The target was the AB hydrolase-1 domain-containing protein from Adineta steineri.

Target sequence: MPHAKLSAENHNLDLYYELHGSGKTKIIFIMGLMTDGGAWFSQTSFFRDQPEYQCVSYDNRGCGRSSAPLTFKYTTTQMAKDALALIDHLKWTECDVVGVSMGGMIALEFALLAPERILSLTLLATHAGGIACVRENKCQ

Starting nanobody sequence: EVQLVESGGGLVQAGGSLRLFCAASGFTFDDYYDAWLRQAPGKRREWVALIAIDGRARYADSVKDRFTISRDNAKNTVSLQMNSLKPEDTAIYFCARIANADNILWGQGTQVTVSS

Predicted complex (target, then binder):
Amino acid sequence: MPHAKLSAENHNLDLYYELHGSGKTKIIFIMGLMTDGGAWFSQTSFFRDQPEYQCVSYDNRGCGRSSAPLTFKYTTTQMAKDALALIDHLKWTECDVVGVSMGGMIALEFALLAPERILSLTLLATHAGGIACVRENKCQ
Amino acid sequence: EVQLVESGGGLVQAGGSLRLFCAASGFTFDDYYDAWLRQAPGKRREWVALIAIDGRARYADSVKDRFTISRDNAKNTVSLQMNSLKPEDTAIYFCARIANADNILWGQGTQVTVSS
Repeated sequence: MPHAKLSAENHNLDLYYELHGSGKTKIIFIMGLMTDGGAWFSQTSFFRDQPEYQCVSYDNRGCGRSSAPLTFKYTTTQMAKDALALIDHLKWTECDVVGVSMGGMIALEFALLAPERILSLTLLATHAGGIACVRENKCQ
Repeated sequence: EVQLVESGGGLVQAGGSLRLFCAASGFTFDDYYDAWLRQAPGKRREWVALIAIDGRARYADSVKDRFTISRDNAKNTVSLQMNSLKPEDTAIYFCARIANADNILWGQGTQVTVSS
């Protein structure tokens, strides 16, 4: 069951995600552009082993196993709406949010879009600051 | 390079108010967020308030309805109005400018002490 079919407001995105664990404390991991949610493996494995947590990782629109809706631009605001729709799909009322690199900017937009859904916000650097890895909508 | 300088901290009685200022200078990005964070002795640094360049703002639940973040784009300043202060608000307050997760600039911090 690794896909959520999002609504027309999310351009009918077919979003690939992975749930780990079954605890009451929810964590969403938001990856930057140019890689998929599998890059969170170490973090999701750690939290899966903690009985109090349930966490989700996912492939951003146009990345990995998620579909690539035909729009003019993939903005961080739109990707934050995708994250909100995912936690709605999972029926999560609140969660901790962790974003890396441009995933951090998606997480900031998420916190502005739906502040009532965010328990905490953590931004992680990817080191080196990769050249243009944050070019809009080039993720394949 | 952007420099951030905080001011306005000090000692205040519980129930009182303070206004913190963060002056930004130097080069800046076209798109960024400003934030206030705080760190009490022996505690982790925690988010207090966040503001986008378009003025959308978010607050930690512990300060909601008491604190207001605002920006003056003409002066390139960010401020934090803190009302109804509690001893639990005692901390070093930092402003930050976030261009992306790999480029976060911090101010030096300003001490706020709320006495009971």

All structures and binding outcomes here were computed predictions, with no measurements behind them.

## Mutant 1: positions 33 and 99

The starting nanobody was the first template, the best design so far against which a mutant was judged. Mutating its Tyr33 to Thr and Ala99 to Tyr gave a design that ranked worse. In CDR1, Tyr33 had lain against target Met105, Leu108, Glu109 and Leu112 and hydrogen-bonded to Glu109, while Ala99 in CDR3 had only grazed Met105. The mutant could not be placed reliably, so losing the ring at 33 was only a plausible cause.

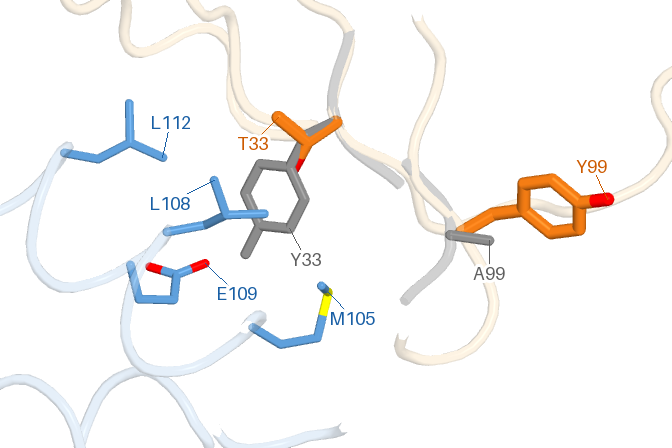
Tyr33 to Thr and Ala99 to Tyr are overlaid on the template pose, with old side chains gray, new ones orange, and target Met105, Leu108, Glu109 and Leu112 blue. The close-ups each come from a single predicted structure, whose polar contacts are dashed; only those that persist from model to model count as bonds in the text.

## Mutant 2: positions 50 and 98

Predicted binding was weaker with Leu50 to Phe and Ile98 to Gly. Leu50 in CDR2 had touched target Leu108 and Leu112, and Ile98 in CDR3 had touched target Leu108 and Leu123. Glycine removes a hydrophobic side chain and loosens a loop, but no dependable structure emerged, and neither mutation could be blamed alone.

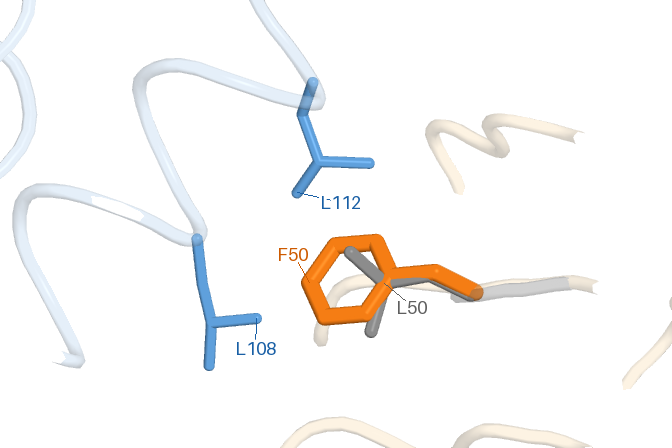
Leu50 to Phe is overlaid on the template pose beside target Leu108 and Leu112.

## Mutant 3: positions 98 and 102

Ile98 to Val with Asp102 to Leu was predicted to destabilize the complex. Asp102 in CDR3 had hydrogen-bonded to target Ser101 and Thr126, which a leucine side chain cannot do. Valine offered less bulk to target Leu108 and Leu123. Either loss could have mattered, though the mutant's position was uncertain.

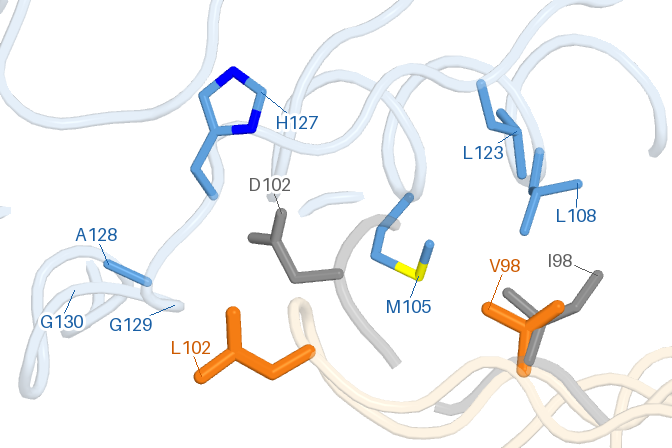
Ile98 to Val and Asp102 to Leu are laid onto the template pose near target Met105, Leu108, Leu123 and His127.

## Mutant 4: positions 33 and 58

Tyr33 to Asp with Arg58 to Ser ranked worse. Arg58 in CDR2 had rested on target Ala111 and Pro115 and hydrogen-bonded to the backbone of Ile118. Serine has far less reach, and aspartate at 33 would have put a negative charge near target Glu109. Without a trustworthy model, both explanations remained guesses.

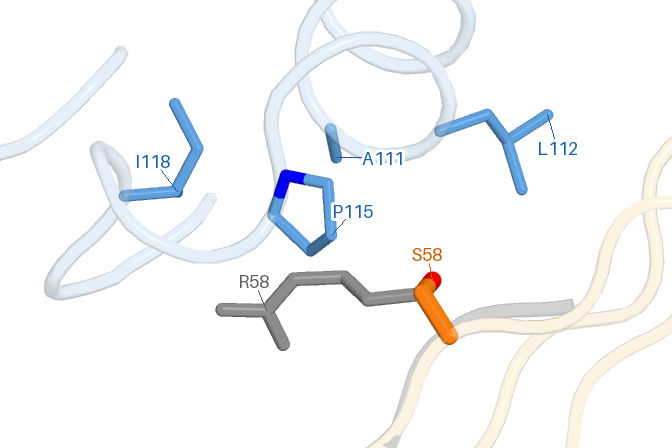
Arg58 to Ser is superimposed on the template pose with target Ala111, Leu112, Pro115 and Ile118.

## Mutant 5: position 100

On its own, Asn100 to Trp weakened predicted binding. This CDR3 asparagine had merely brushed target Met105, so there was little contact to lose. The large indole may have fitted poorly or disturbed the loop, but the complex was too uncertain to tell.

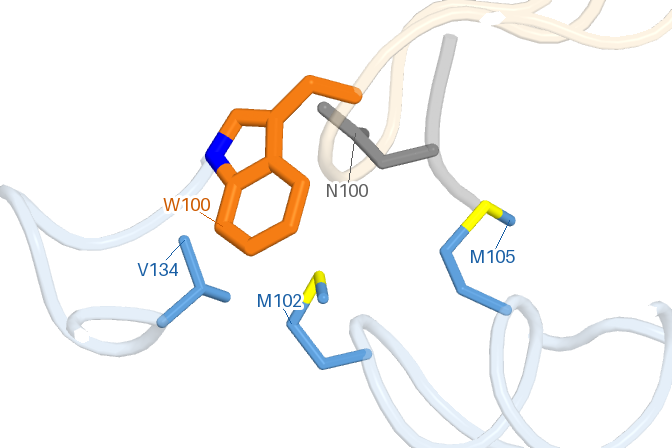
Asn100 to Trp is overlaid on the template pose near target Met102, Met105 and Val134.

## Mutant 6: positions 50 and 98

The pairing of Leu50 to Val and Ile98 to Leu ranked worse. Both original residues had met target Leu108, and both replacements were still hydrophobic. That suggested length and branching mattered as well, although no reliable binding mode was found to confirm it.

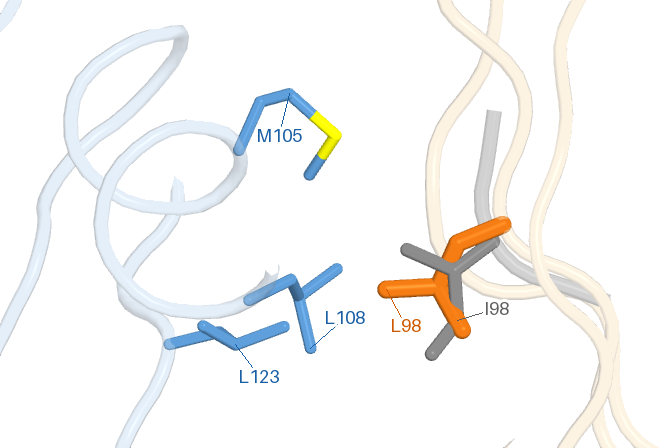
Ile98 to Leu is laid onto the template pose with target Met105, Leu108 and Leu123.

## Mutant 7: positions 50 and 102

Leu50 to Thr and Asp102 to Gln together were predicted to destabilize the complex. Threonine brought a hydroxyl to a position facing target Leu108 and Leu112. Glutamine, longer than aspartate and uncharged, may have missed the hydrogen bonds to target Ser101 and Thr126. The new contacts could not be established.

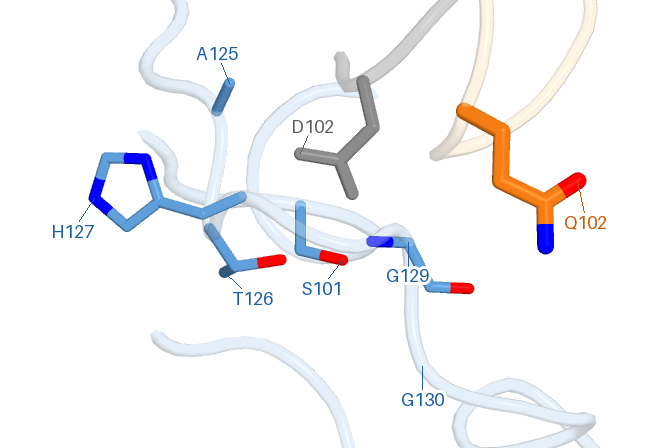
Asp102 to Gln is superimposed on the template pose beside target Ser101, Ala125, Thr126 and His127.

## Mutant 8: positions 50 and 100

Leu50 to Phe with Asn100 to Ser ranked far better and became the template. Phe50 kept the contacts with target Leu108 and Leu112 and also reached Leu121. Ser100 settled against target Met102, whereas asparagine had skimmed Met105, and binder Arg58 gained packing against target Ile118.

The larger ring plausibly filled the leucine patch more completely, though the credit belonged to the pair. Phe50 had also appeared in mutant 2, so its value apparently depended on the mutation accompanying it.

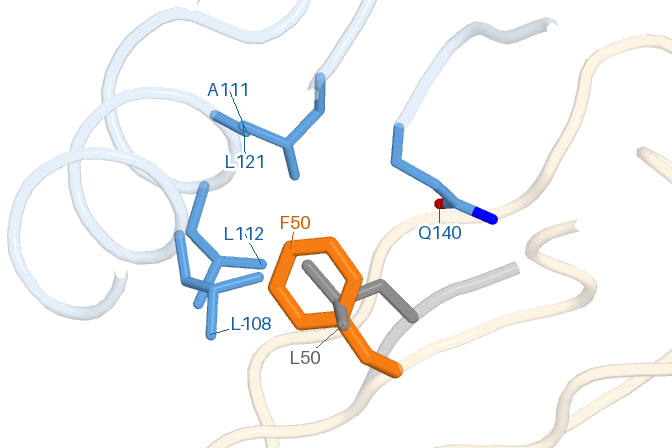
Leu50 to Phe is shown with target Leu108, Ala111, Leu112 and Leu121.

## Mutant 9: position 102

Asp102 to Leu, made alone on the new template, ranked worse. Aspartate had hydrogen-bonded to target Ser101, Thr126 and His127, whereas leucine made only glancing contact with Ser101. Binder Ala101 also lost target Leu123. This part of the target seemed to need a hydrogen-bond acceptor, which may also have steadied the loop.

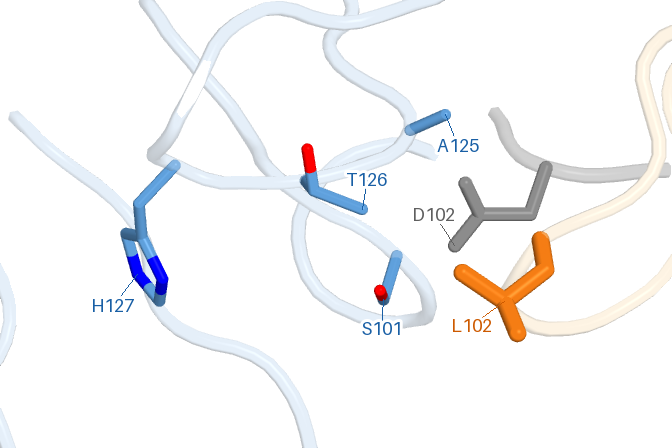
Asp102 to Leu is shown among target Ser101, Ala125, Thr126 and His127.

## Mutant 10: positions 58 and 102

With Arg58 to Ser and Asp102 to Asn, predicted binding was weaker. Ser58 kept a hydrogen bond to the backbone of target Ala111 but lost Pro115 and Ile118, and Asn102 scarcely reached target Thr126. The nanobody shifted: its Ile98 gained target Met105, while Phe50 lost target Leu121 and Ala101 lost target Leu123. Since asparagine is about aspartate's size, the missing bonds hinted that the carboxylate itself mattered.

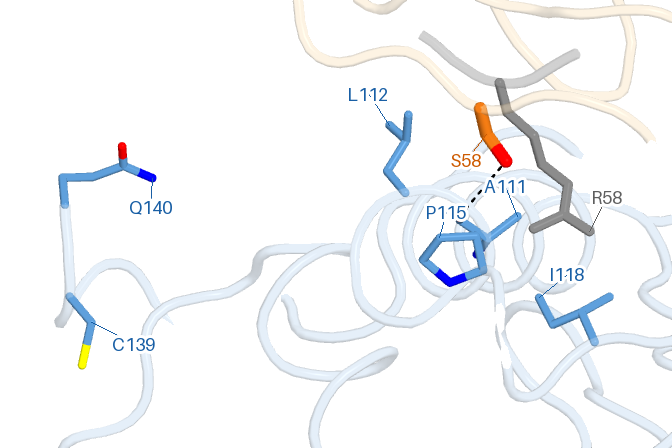
Arg58 to Ser is shown near target Ala111, Leu112, Pro115 and Ile118.

## Mutant 11: positions 33 and 50

Tyr33 to Val with Phe50 to Leu ranked far worse. The template's two rings had shared target Leu108 and Leu112, with Tyr33 extending to target Met105 and Phe50 to target Leu121. Shrinking both probably left this hydrophobic surface poorly covered, though the mutant had no well-defined placement.

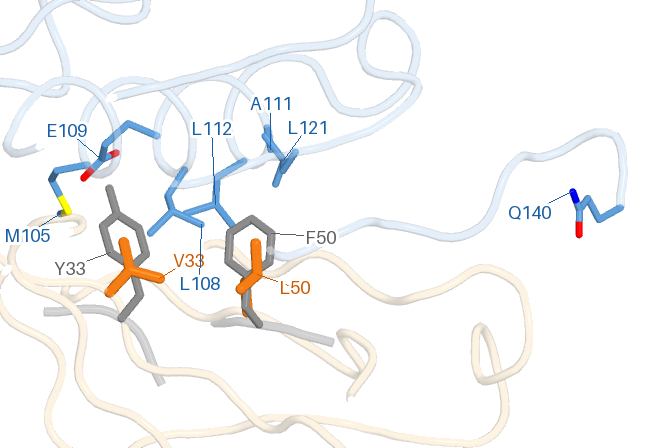
Tyr33 to Val and Phe50 to Leu are shown with target Met105, Leu108, Glu109, Leu112 and Leu121.

## Mutant 12: positions 53 and 58

Predicted binding was stronger with Ile53 to Ser and Arg58 to Asn, and both CDR2 mutations were carried forward. Asn58 gave up target Pro115 and Ile118, kept the hydrogen bond to the Ala111 backbone and added one to Arg135. The backbone of binder Asp102 gained a hydrogen bond to target His127, while binder Ile98 lost target Leu108.

A neutral amide may have suited the neighborhood of Arg135 better than another positive charge. Position 53 made no persistent contact before or after, but a contribution from it could not be excluded.

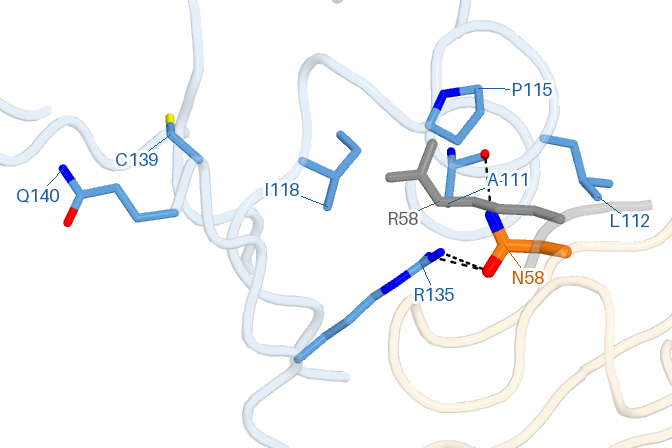
Arg58 to Asn is shown with target Ala111, Pro115, Ile118 and Arg135.

## Mutant 13: positions 50 and 100

Phe50 to Leu and Ser100 to Asn, which restored the starting residues, ranked far worse. Leu50 held target Leu108 and Leu112 but lost Ala111. Yet Asn100 sat more closely against target Ser101, Met102 and Met105 than serine had, and binder Ile98 regained target Leu108. These contacts did not explain so large a drop, but the result agreed with mutant 8 in favoring Phe50 and Ser100 together.

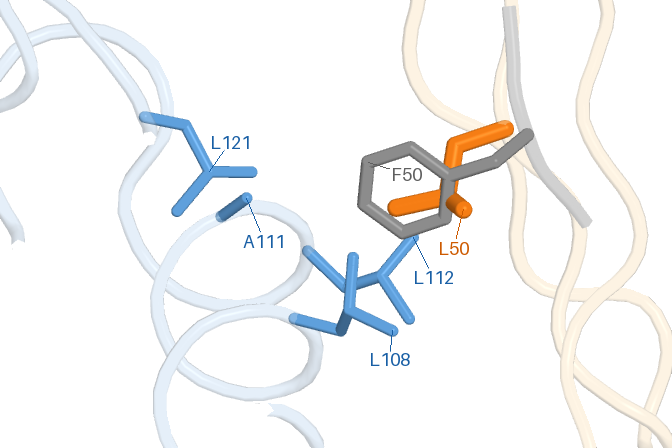
Phe50 to Leu is shown beside target Leu108, Ala111, Leu112 and Leu121.

## Mutant 14: positions 102 and 104

Asp102 to Ser with Ile104 to Asn was predicted to destabilize the complex greatly. Ser102 kept none of aspartate's hold on target Ser101 and Ala125 through His127. Ile104 in CDR3 had touched target Gly130 and Ile131, and asparagine retained only Ile131. Although binder Ile98 regained target Leu108, binder Ala101 lost target Ser101 and Leu123, suggesting a wider loosening of CDR3.

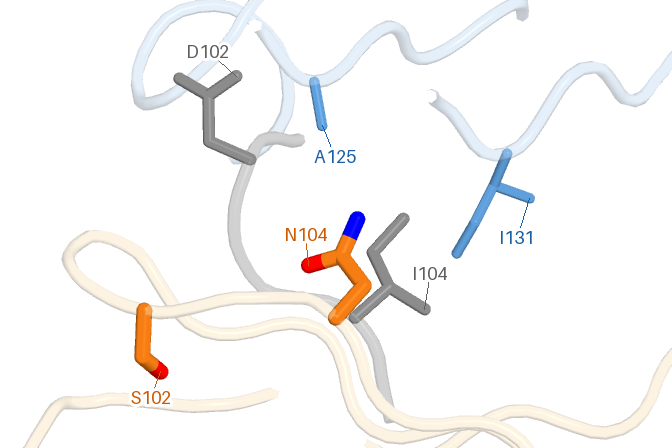
Asp102 to Ser and Ile104 to Asn are shown near target Ala125 and Ile131, with the template laid onto the mutant's pose.

## Mutant 15: positions 59 and 100

Tyr59 to Gly plus Ser100 to Gln made predicted binding much weaker. The backbone of Tyr59 in CDR2 had hydrogen-bonded to target Arg135, and glycine lost that bond, perhaps through added flexibility. Gln100, like serine, made only faint contacts. Nearby, binder Ala101 lost target Leu123 and binder Asp102 lost its hydrogen bonds to target Thr126, so some of the cost may have been indirect.

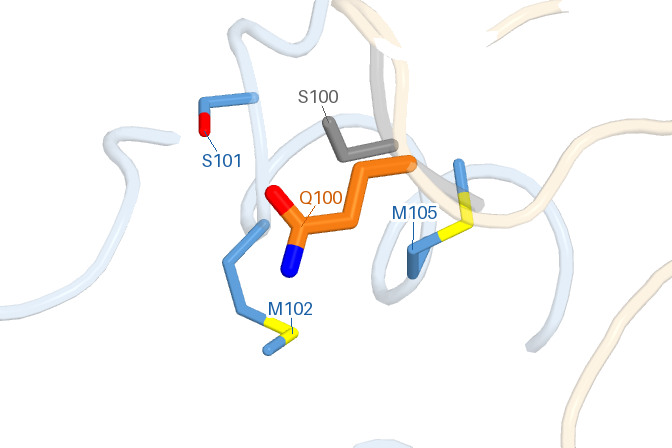
Ser100 to Gln is shown with target Ser101, Met102 and Met105.

## Mutant 16: position 104

The single mutation Ile104 to Phe ranked far worse. The ring met target Leu123 in place of Gly130 and Ile131, and the nanobody moved. Its Ile98 regained target Leu108, but Tyr33 lost packing against target Glu109, and Ala101 lost both target Leu123 and its backbone hydrogen bond with target Ser101. The bulkier side chain seemed to win its new contact by displacing others.

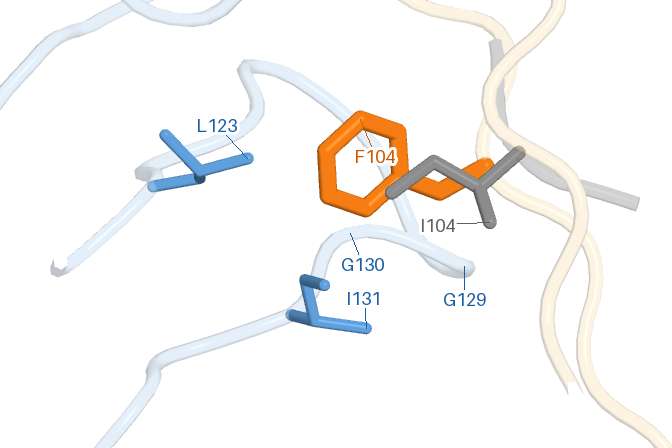
Ile104 to Phe is shown with target Leu123, Gly129, Gly130 and Ile131.

## Mutant 17: positions 56 and 101

Predicted binding fell sharply with Arg56 to Trp and Ala101 to Trp. Arg56 in CDR2 had formed a salt bridge with target Glu109, which tryptophan cannot replace. Binder Ala101 had nestled against target Ser101, Leu123 and Leu124, where an indole probably lacked room. No credible arrangement was obtained, and the two effects could not be separated.

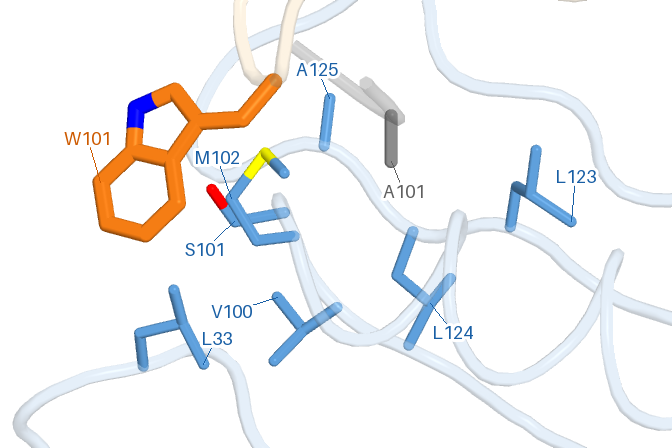
Ala101 to Trp is overlaid on the template pose among target Val100, Ser101, Leu123 and Leu124.

## Mutant 18: position 33

Tyr33 to Phe was predicted to stabilize the complex and was kept. Removing the hydroxyl cost the hydrogen bond to target Glu109, but the ring still lay against Met105, Leu108 and Glu109 and now met Leu112. Binder Trp47 gained target Val134, and binder Ile98 recovered target Leu108. The ring's fit appeared to matter more here than the hydrogen bond.

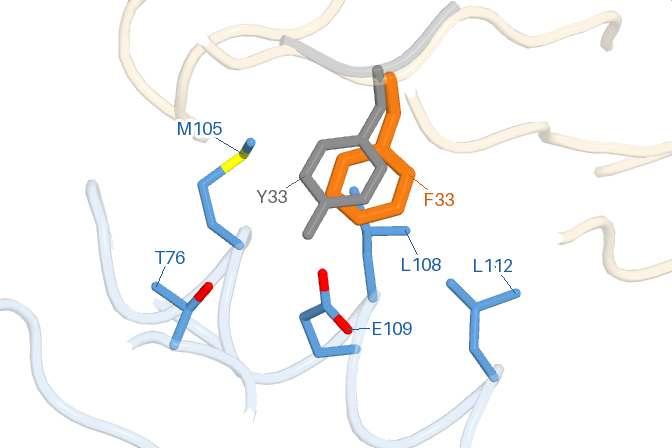
Tyr33 to Phe is shown with target Met105, Leu108, Glu109 and Leu112.

## What the predictions favored

Mutant 18 was the best design overall and ranked far better than the start, with a moderately confident predicted interface. It carried Tyr33 to Phe, Leu50 to Phe, Ile53 to Ser, Arg58 to Asn and Asn100 to Ser.

Final sequence: EVQLVESGGGLVQAGGSLRLFCAASGFTFDDYFDAWLRQAPGKRREWVAFIASDGRANYADSVKDRFTISRDNAKNTVSLQMNSLKPEDTAIYFCARIASADNILWGQGTQVTVSS

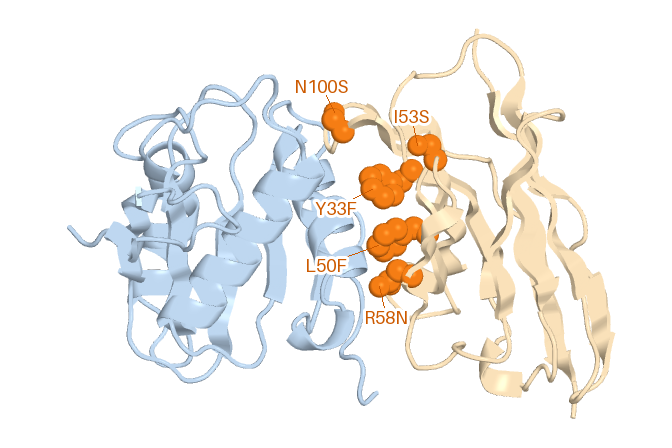
The final complex is shown with the target pale blue, the binder pale orange and the side chains that differ from the start as orange spheres.

The predictions favored broad hydrophobic cover of target Met105, Leu108 and Leu112 in the helical region and Leu121 and Leu123 in the strand. Binder Phe33, Phe50 and Ile98 supplied it, along with the unmutated framework residue Trp47, which also hydrogen-bonded to the backbone of target Leu121.

Among the polar contacts, they favored aspartate at binder position 102, facing target Ser101, Thr126 and His127. Small residues preceded it, with Ser100 against target Met102 and Ala101 pairing backbones with target Ser101. In CDR2, Arg56 answered the charge of target Glu109, and neutral Asn58 bonded to the backbone of target Ala111.

Single mutations argued against leucine at binder position 102, tryptophan at 100 and phenylalanine at 104. Paired mutations argued, less directly, against losing the ring at 33 or 50, replacing Ile98 or Asp102, putting glycine at 59, and placing tryptophan at 56 or 101.